Q: The target is a CBS domain protein from Hahella, with this sequence: MNADIKISDFMDTHPAFVAADASIIEAVDILLKKGISGAPVVNEHKHVIGFISEKDCIKKLLLSSYHCDAPATVGEVMHKATVTVDPEASIVDLANYMDDHRPKVYPVVDDGKLVGVISRTHVLMALKQKQLQCSQHS

The starting design is an 88-residue minibinder: HNLLRKDGGVLVVIPPLDPLEKRLLREVVAEYPFKNGEQERIIRETAERALNAEGEPVPVEFKDPEDAEAFVAIFAEVEERAAAERAQ

Co-folded model of the target and the binder:
Amino acid sequence: MNADIKISDFMDTHPAFVAADASIIEAVDILLKKGISGAPVVNEHKHVIGFISEKDCIKKLLLSSYHCDAPATVGEVMHKATVTVDPEASIVDLANYMDDHRPKVYPVVDDGKLVGVISRTHVLMALKQKQLQCSQHS
Amino acid sequence: HNLLRKDGGVLVVIPPLDPLEKRLLREVVAEYPFKNGEQERIIRETAERALNAEGEPVPVEFKDPEDAEAFVAIFAEVEERAAAERAQ
């Protein structure tokens, strides 16, 4: 029996995340190591307080390269209005929400607390699996 | 209809704002070209929650994805202006 595919079924349950007082260099290291284009910013209670992307890091590092100053903190660069998703929500609904001008990576939150991340790649994997199940005629 | 929440709506989380960001939020909201009066009412009410919050992130839910996008755009402008002022 094929049930609706939930975000929690395909999300990364060991998500990369950063603290607001971390430097953007530390954030870049995490993004590169995890191979992801952005990460949620969390407080000491693991509640989501923002989001930082590769694009934000590139922009800030370029500006600061002229002065060789100490790198900015994540809190200075992060986006503070963060769109999040519910682990029990439908992947199909998320796929329909996604668009070129919308984020590629979404924090998955439960009562404000970070429990995962879901990306275009995760959504693509889920949709591929759903299509293969249709072709099996079970 | 709900695309990102089980019960309907788009959830946006906002951290506590510092005094500079609060001032800029008021300015950007006052300038924003809302698509209609309903969007204006929703965004102004949501901004007031962000302005009055202390210490904890504020979750806000939008039934219309366009309202969530407007709210996110407002904060992007606040963040850009704040960065410019801090760089002076």

How does it sit on the target?

A: Every structure and outcome here is a computed prediction, untested by experiment. The binder's first strand pairs with a target strand, with backbone hydrogen bonds from Leu11 to target Thr84 and from Val13 to target Thr82. Binder Leu4 rests against target Val85, Leu94 and Tyr97. The binder's third helix reaches target His101 and Arg102 through Glu69, and target His79 and Lys80 through Glu79.

Q: Take that as the current lead. If it acquires Val12 to Ile and Glu80 to Phe, which way does binding move?

A: Sharply downward, most likely. Val12 lies against target Ala81, while binder Glu80 has no lasting contact. The variant cannot be placed reliably on the target. Ile may crowd the paired strands, but either mutation could be responsible.

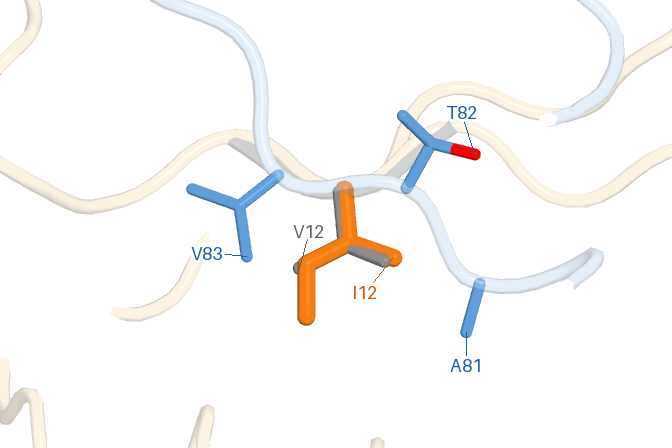
Val12 to Ile beside target Ala81, Thr82 and Val83, with the old side chain gray, the new one orange and target residues blue. These views use one predicted model apiece and draw its polar contacts as dashes; only those that persist from model to model count as bonds in the text.

Q: Is binding lower or higher after the binder mutations Leu4 to Phe and Phe75 to Arg?

A: Far lower, by prediction, with no dependable binding mode. Leu4 occupies a hydrophobic patch and Phe75 covers target Ala81. Extra bulk at the first or a charge at the second could spoil that packing.

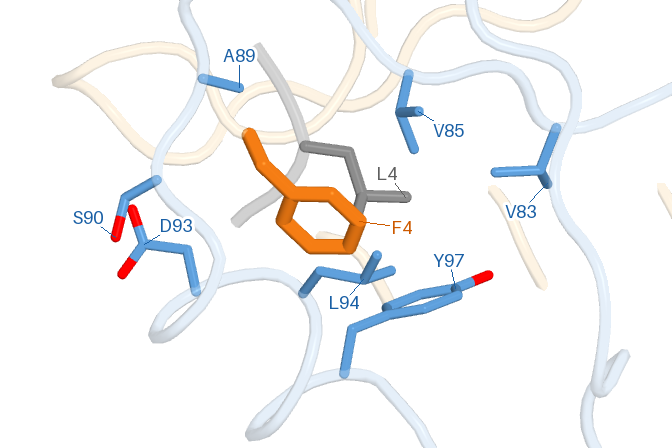
Leu4 to Phe among target Val85, Leu94 and Tyr97.

Q: How does binding shift, if at all, with Leu11 to Ile and Ile14 to Trp?

A: It is predicted to fall steeply. Both sit in the first strand, where Leu11 bonds to target Thr84 and Ile14 grazes target Lys80. The variant's placement is uncertain, so disturbed strand pairing is only a possibility.

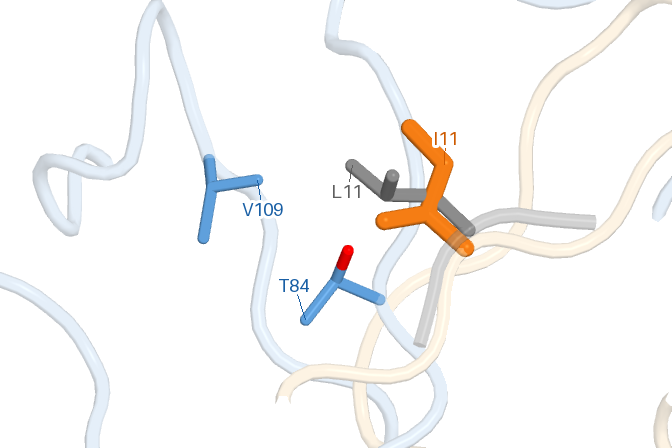
Leu11 to Ile near target Thr84 and Val109, with the variant overlaid on the earlier design's pose.

Q: Does Glu69 to Ile improve recognition of the target?

A: No, predicted recognition worsens greatly, and no convincing complex emerges. Glu69 forms a hydrogen bond to target His101 and a salt bridge with target Arg102. An Ile side chain can make neither, which may matter in this design.

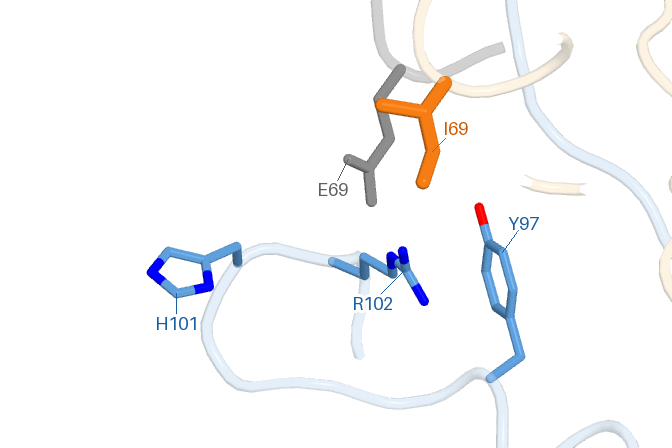
Glu69 to Ile beside target Tyr97, His101 and Arg102.

Q: Suppose the current lead takes on Glu56 to Tyr and Pro65 to Tyr. Where does binding go?

A: A long way down, in the model. Glu56, in a loop, skims target His47, and Pro65, in the third helix, skims target Tyr97 and Arg102. The variant has no trustworthy placement, and such light contacts do not explain why.

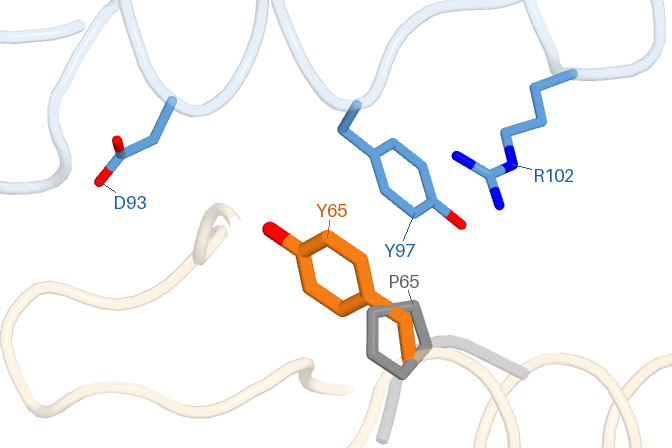
Pro65 to Tyr near target Asp93, Tyr97 and Arg102.

Q: After Leu4 to His and Val72 to Phe, is binding lower or higher?

A: Much lower is the prediction, again without a reliable pose. Polar His may suit the patch around target Leu94 poorly. Phe may also be too large where Val72 brushes target Ala81 and Val83, but the effects cannot be separated.

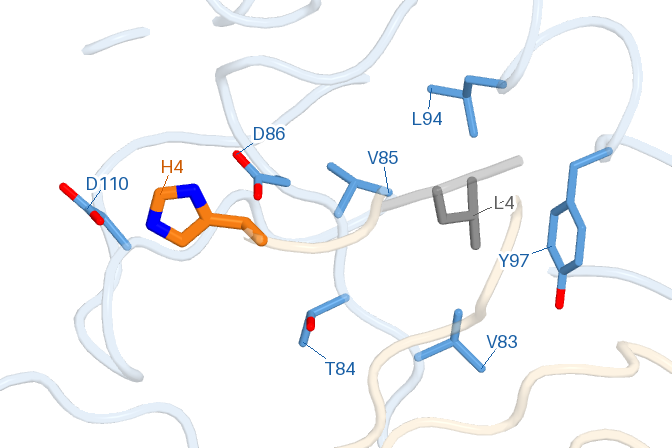
Leu4 to His near target Val85, Leu94 and Tyr97, with the variant overlaid on the earlier design's pose.

Q: Can you tell me how binding shifts, if at all, with Glu69 to Asp?

A: Predicted binding shifts strongly upward, and this variant becomes the current lead. Asp keeps the hydrogen bond to target His101 and the salt bridge with target Arg102. Its shorter, less flexible side chain may fit better, though the unchanged partners leave the cause open.

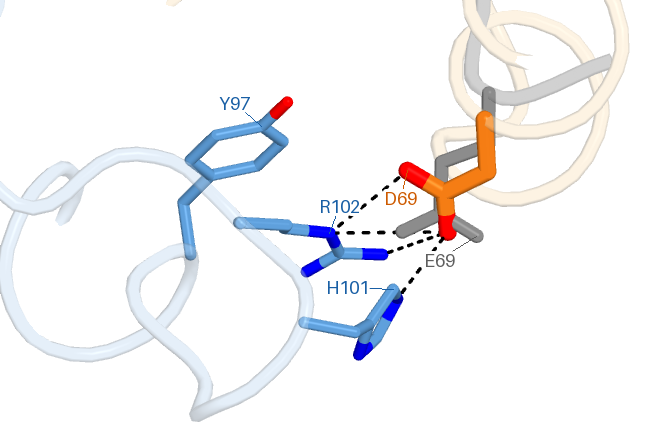
Glu69 to Asp beside target Tyr97, His101 and Arg102.

Q: Does Val72 to Ile confer better recognition?

A: No, modelled recognition is about the same, so Val stays. Both side chains only brush target Ala81 and Val83 from the third helix, and the extra carbon seems to add little.

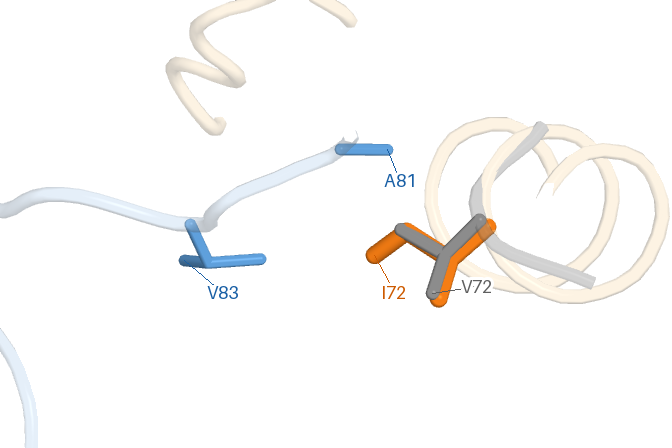
Val72 to Ile near target Ala81 and Val83.

Q: If the current lead acquires Arg5 to Ser and Phe75 to Met, which way does binding move?

A: Upward, most likely, and both are carried forward. In the loop, Arg5 grazes target Ala89 and Asp93, whereas Ser grazes target Asp86. Phe75 lies against target Lys80 and Ala81, and Met keeps only the latter. Binder Lys6 now meets target Asp86 and binder Phe71 meets target Ala81, while Val13 loses its packing against target Thr84 and Glu56 its hydrogen bond to target His47. Flexible Met may let the helix settle, but neither mutation is tested alone.

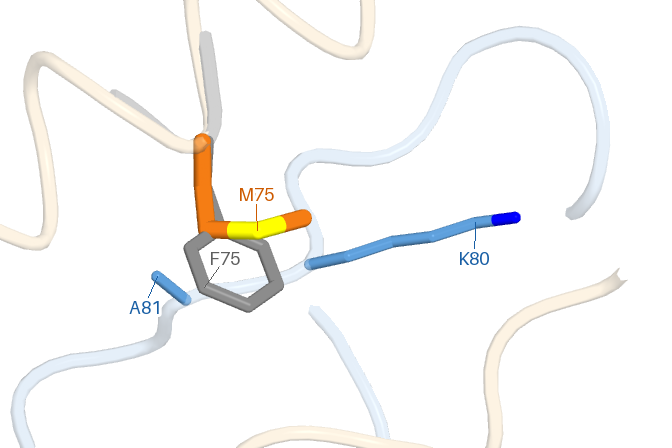
Phe75 to Met beside target Lys80 and Ala81.

Q: Is binding lower or higher after Leu17 to Ile?

A: Neither; it is predicted to be essentially the same, and Leu stays. Either loop residue makes only glancing contact with target Lys80.

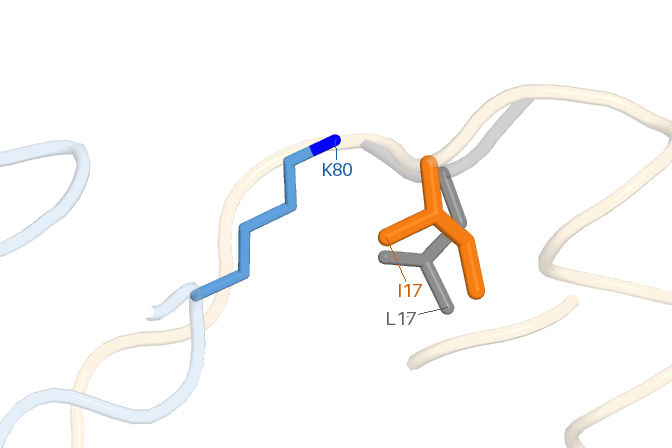
Leu17 to Ile near target Lys80.

Q: What shift, if any, comes with Glu21 to Ala?

A: Hardly any is expected, so the current lead stands. The first helix loses its packing and salt bridge with target Lys80, while binder Leu17 settles against that lysine. The bridge may contribute little, or the new packing may offset its loss.

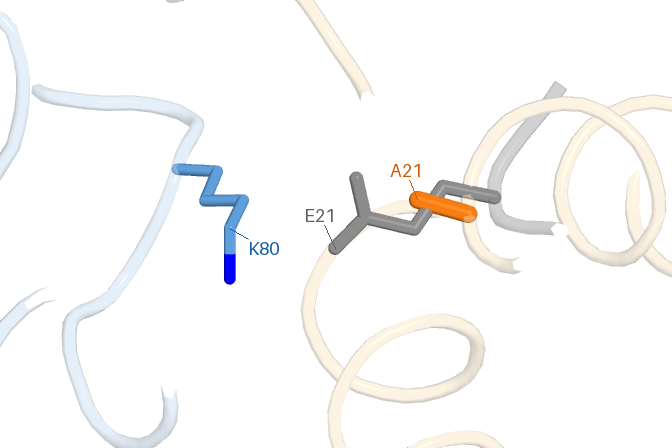
Glu21 to Ala near target Lys80.

Q: Do Leu11 to Asn and Val12 to Phe improve recognition?

A: No, computed recognition is far worse. Asn keeps the backbone bond to target Thr84 and also packs against it, and Phe spreads from target Ala81 onto Thr82 and Val83. However, binder Phe71 leaves target Ala81, and Glu79 loses its hydrogen bond to target His79. The larger ring may displace the third helix, though Asn could share the blame.

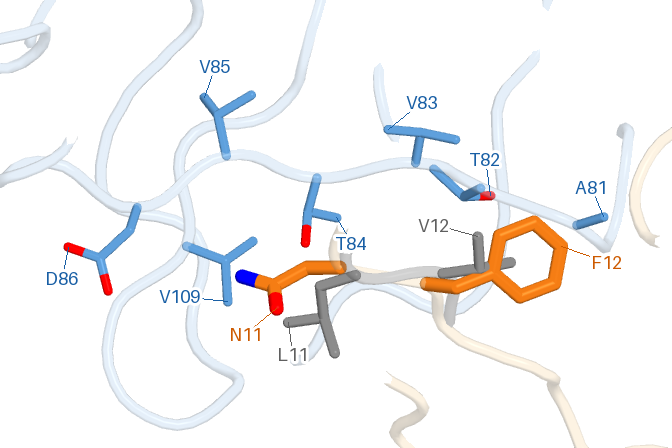
Val12 to Phe and Leu11 to Asn along target Ala81 through Asp86.

Q: If the only mutation is Leu11 to Phe, where does binding go?

A: Downward, most likely, so Leu stays. The backbone bond to target Thr84 persists and the ring finds no new partner. The contacts do not account for the drop.

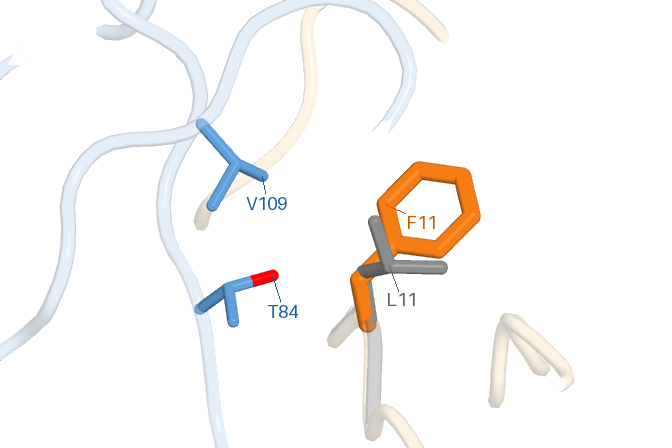
Leu11 to Phe near target Thr84 and Val109.

Q: Is binding lower or higher with Pro15 to Gly and Glu61 to Asn?

A: Higher, by prediction, making this the current lead. Pro15 rests against target Ile49 and Lys80, whereas Gly forms a backbone hydrogen bond with that lysine. Binder Pro16 takes over the Ile49 contact and also bonds to target Lys80, and Leu11 gains a bond to target Thr84. Glycine's flexibility and backbone NH, which proline lacks, may extend the strand pairing into the loop. Binder position 61, in the second strand, has no steady contact either way, but its contribution cannot be excluded.

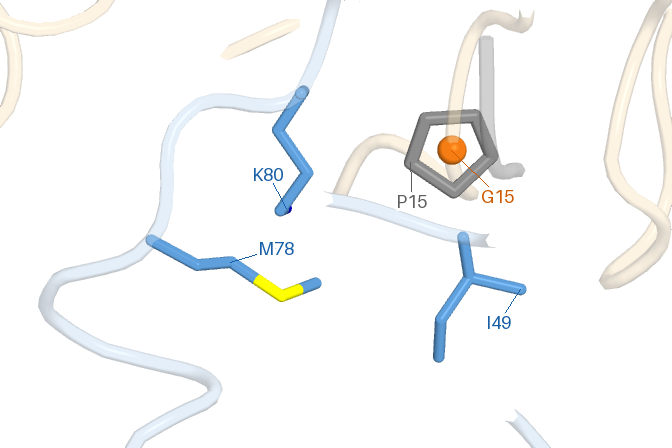
Pro15 to Gly beside target Ile49, Met78 and Lys80.

Q: How does binding shift, if at all, with Leu11 to Lys and Val58 to Ile?

A: It holds level in the model, and neither is kept. Lys retains the strand pairing and adds a salt bridge with target Asp86, to which binder Lys6 gains a backbone bond. Binder Val10 loses its contact with target Val83, perhaps cancelling any benefit. Position 58, in the binder's second strand, stays out of steady contact.

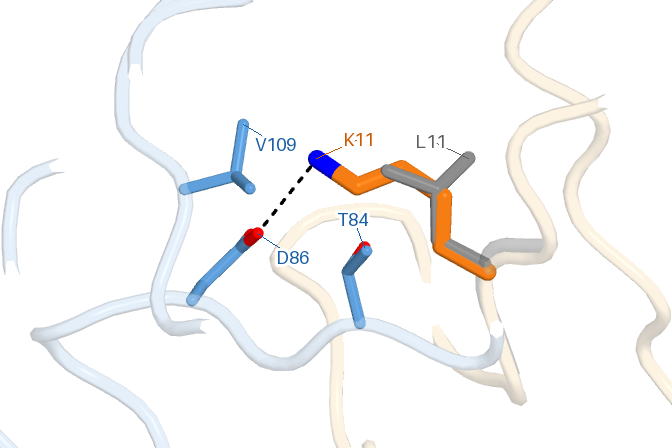
Leu11 to Lys near target Thr84, Asp86 and Val109.

Q: Does Lys6 to Leu give improved recognition?

A: No, predicted recognition is essentially unaffected, so Lys stays. This loop residue remains against target Asp86 and trades a salt bridge with target Asp110 for packing against target Glu88, apparently an even exchange.

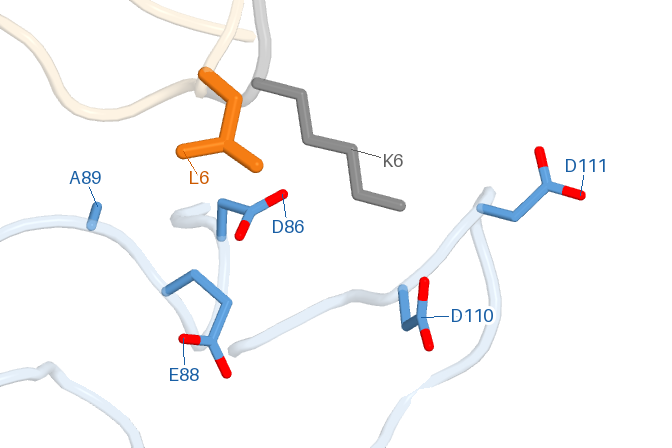
Lys6 to Leu among target Asp86, Glu88 and Asp110.

Q: Imagine adding Leu11 to Arg and Val13 to Thr. Which way does binding move?

A: Probably nowhere; the prediction stays flat and the current lead remains. Both keep their strand pairing and hydrogen bond to target Thr84. Arg also forms a salt bridge with target Asp86, to which binder Lys6 gains a backbone bond. These polar contacts may only repay the cost of shedding water.

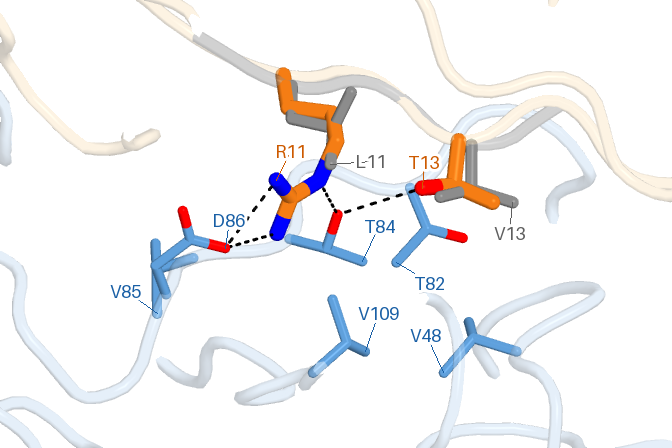
Leu11 to Arg and Val13 to Thr near target Thr82, Thr84 and Asp86.

Q: Is binding lower or higher after Asn2 to Lys and Asp69 to Phe?

A: Neither; it is computed to be about the same, and the pair is not kept. Asn2, in a loop, skims target Asp93 and Tyr97, whereas Lys forms a salt bridge with target Asp86. Phe merely grazes target His101 and Arg102, giving up Asp's bonds, and binder Pro65 comes off target Tyr97. The new bridge may compensate, or this design may depend less on position 69 than the start does.

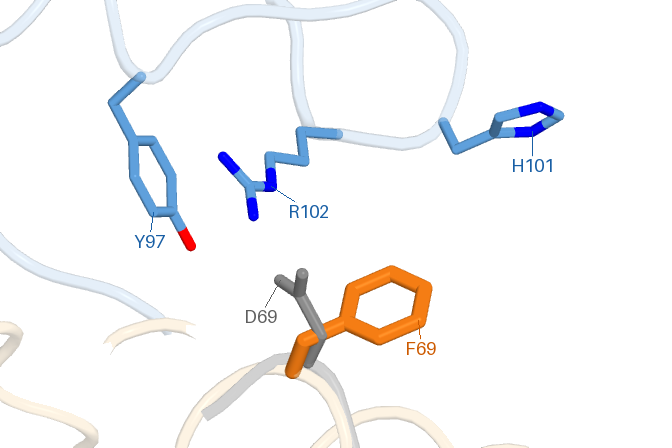
Asp69 to Phe beside target Tyr97, His101 and Arg102.

Q: Which design is best overall?

A: The one carrying Arg5 to Ser, Pro15 to Gly, Glu61 to Asn, Glu69 to Asp and Phe75 to Met. It has a confidently modelled interface and is predicted to bind far better than the start. Its sequence is: HNLLSKDGGVLVVIGPLDPLEKRLLREVVAEYPFKNGEQERIIRETAERALNAEGEPVPVNFKDPEDADAFVAIMAEVEERAAAERAQ

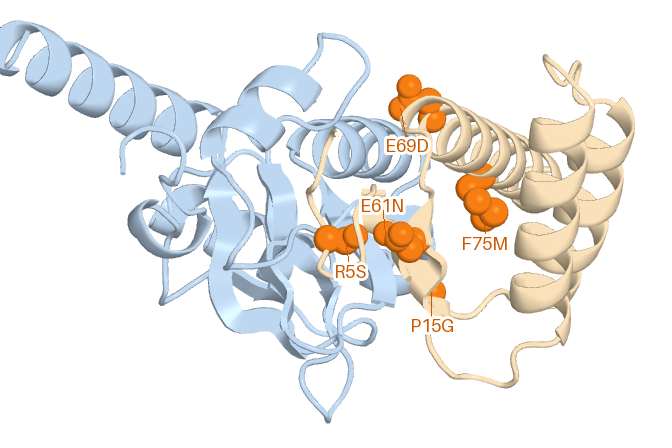
The whole final complex, with the target pale blue, the binder pale orange and side chains that differ from the start as orange spheres.

Q: What does this target want from a binder?

A: The predictions favor backbone pairing from binder positions 11, 13 and 15 to target Thr84, Thr82 and Lys80. Around it, the best design places hydrophobic side chains: Leu4 and Val10 by target Tyr97, Pro16 and Pro57 on target Ile49, and Val12, Phe71 and Met75 on target Ala81. Binder Glu79 meets target His79, and a short acid at binder position 69, facing target His101 and Arg102, gives the clearest single gain, although Phe is tolerated there alongside Lys2. Gly15 and Met75 are each favored as part of a pair.

The predictions disfavor Phe at binder position 11 and, in the starting design, Ile at 69. Replacing Leu4 or enlarging Val12 also looks risky, though that evidence comes only from paired mutations. Variants with extra salt bridges to target Asp86 bring no net predicted gain, so preserving the strand pairing and its surrounding packing appears to matter more than adding contacts.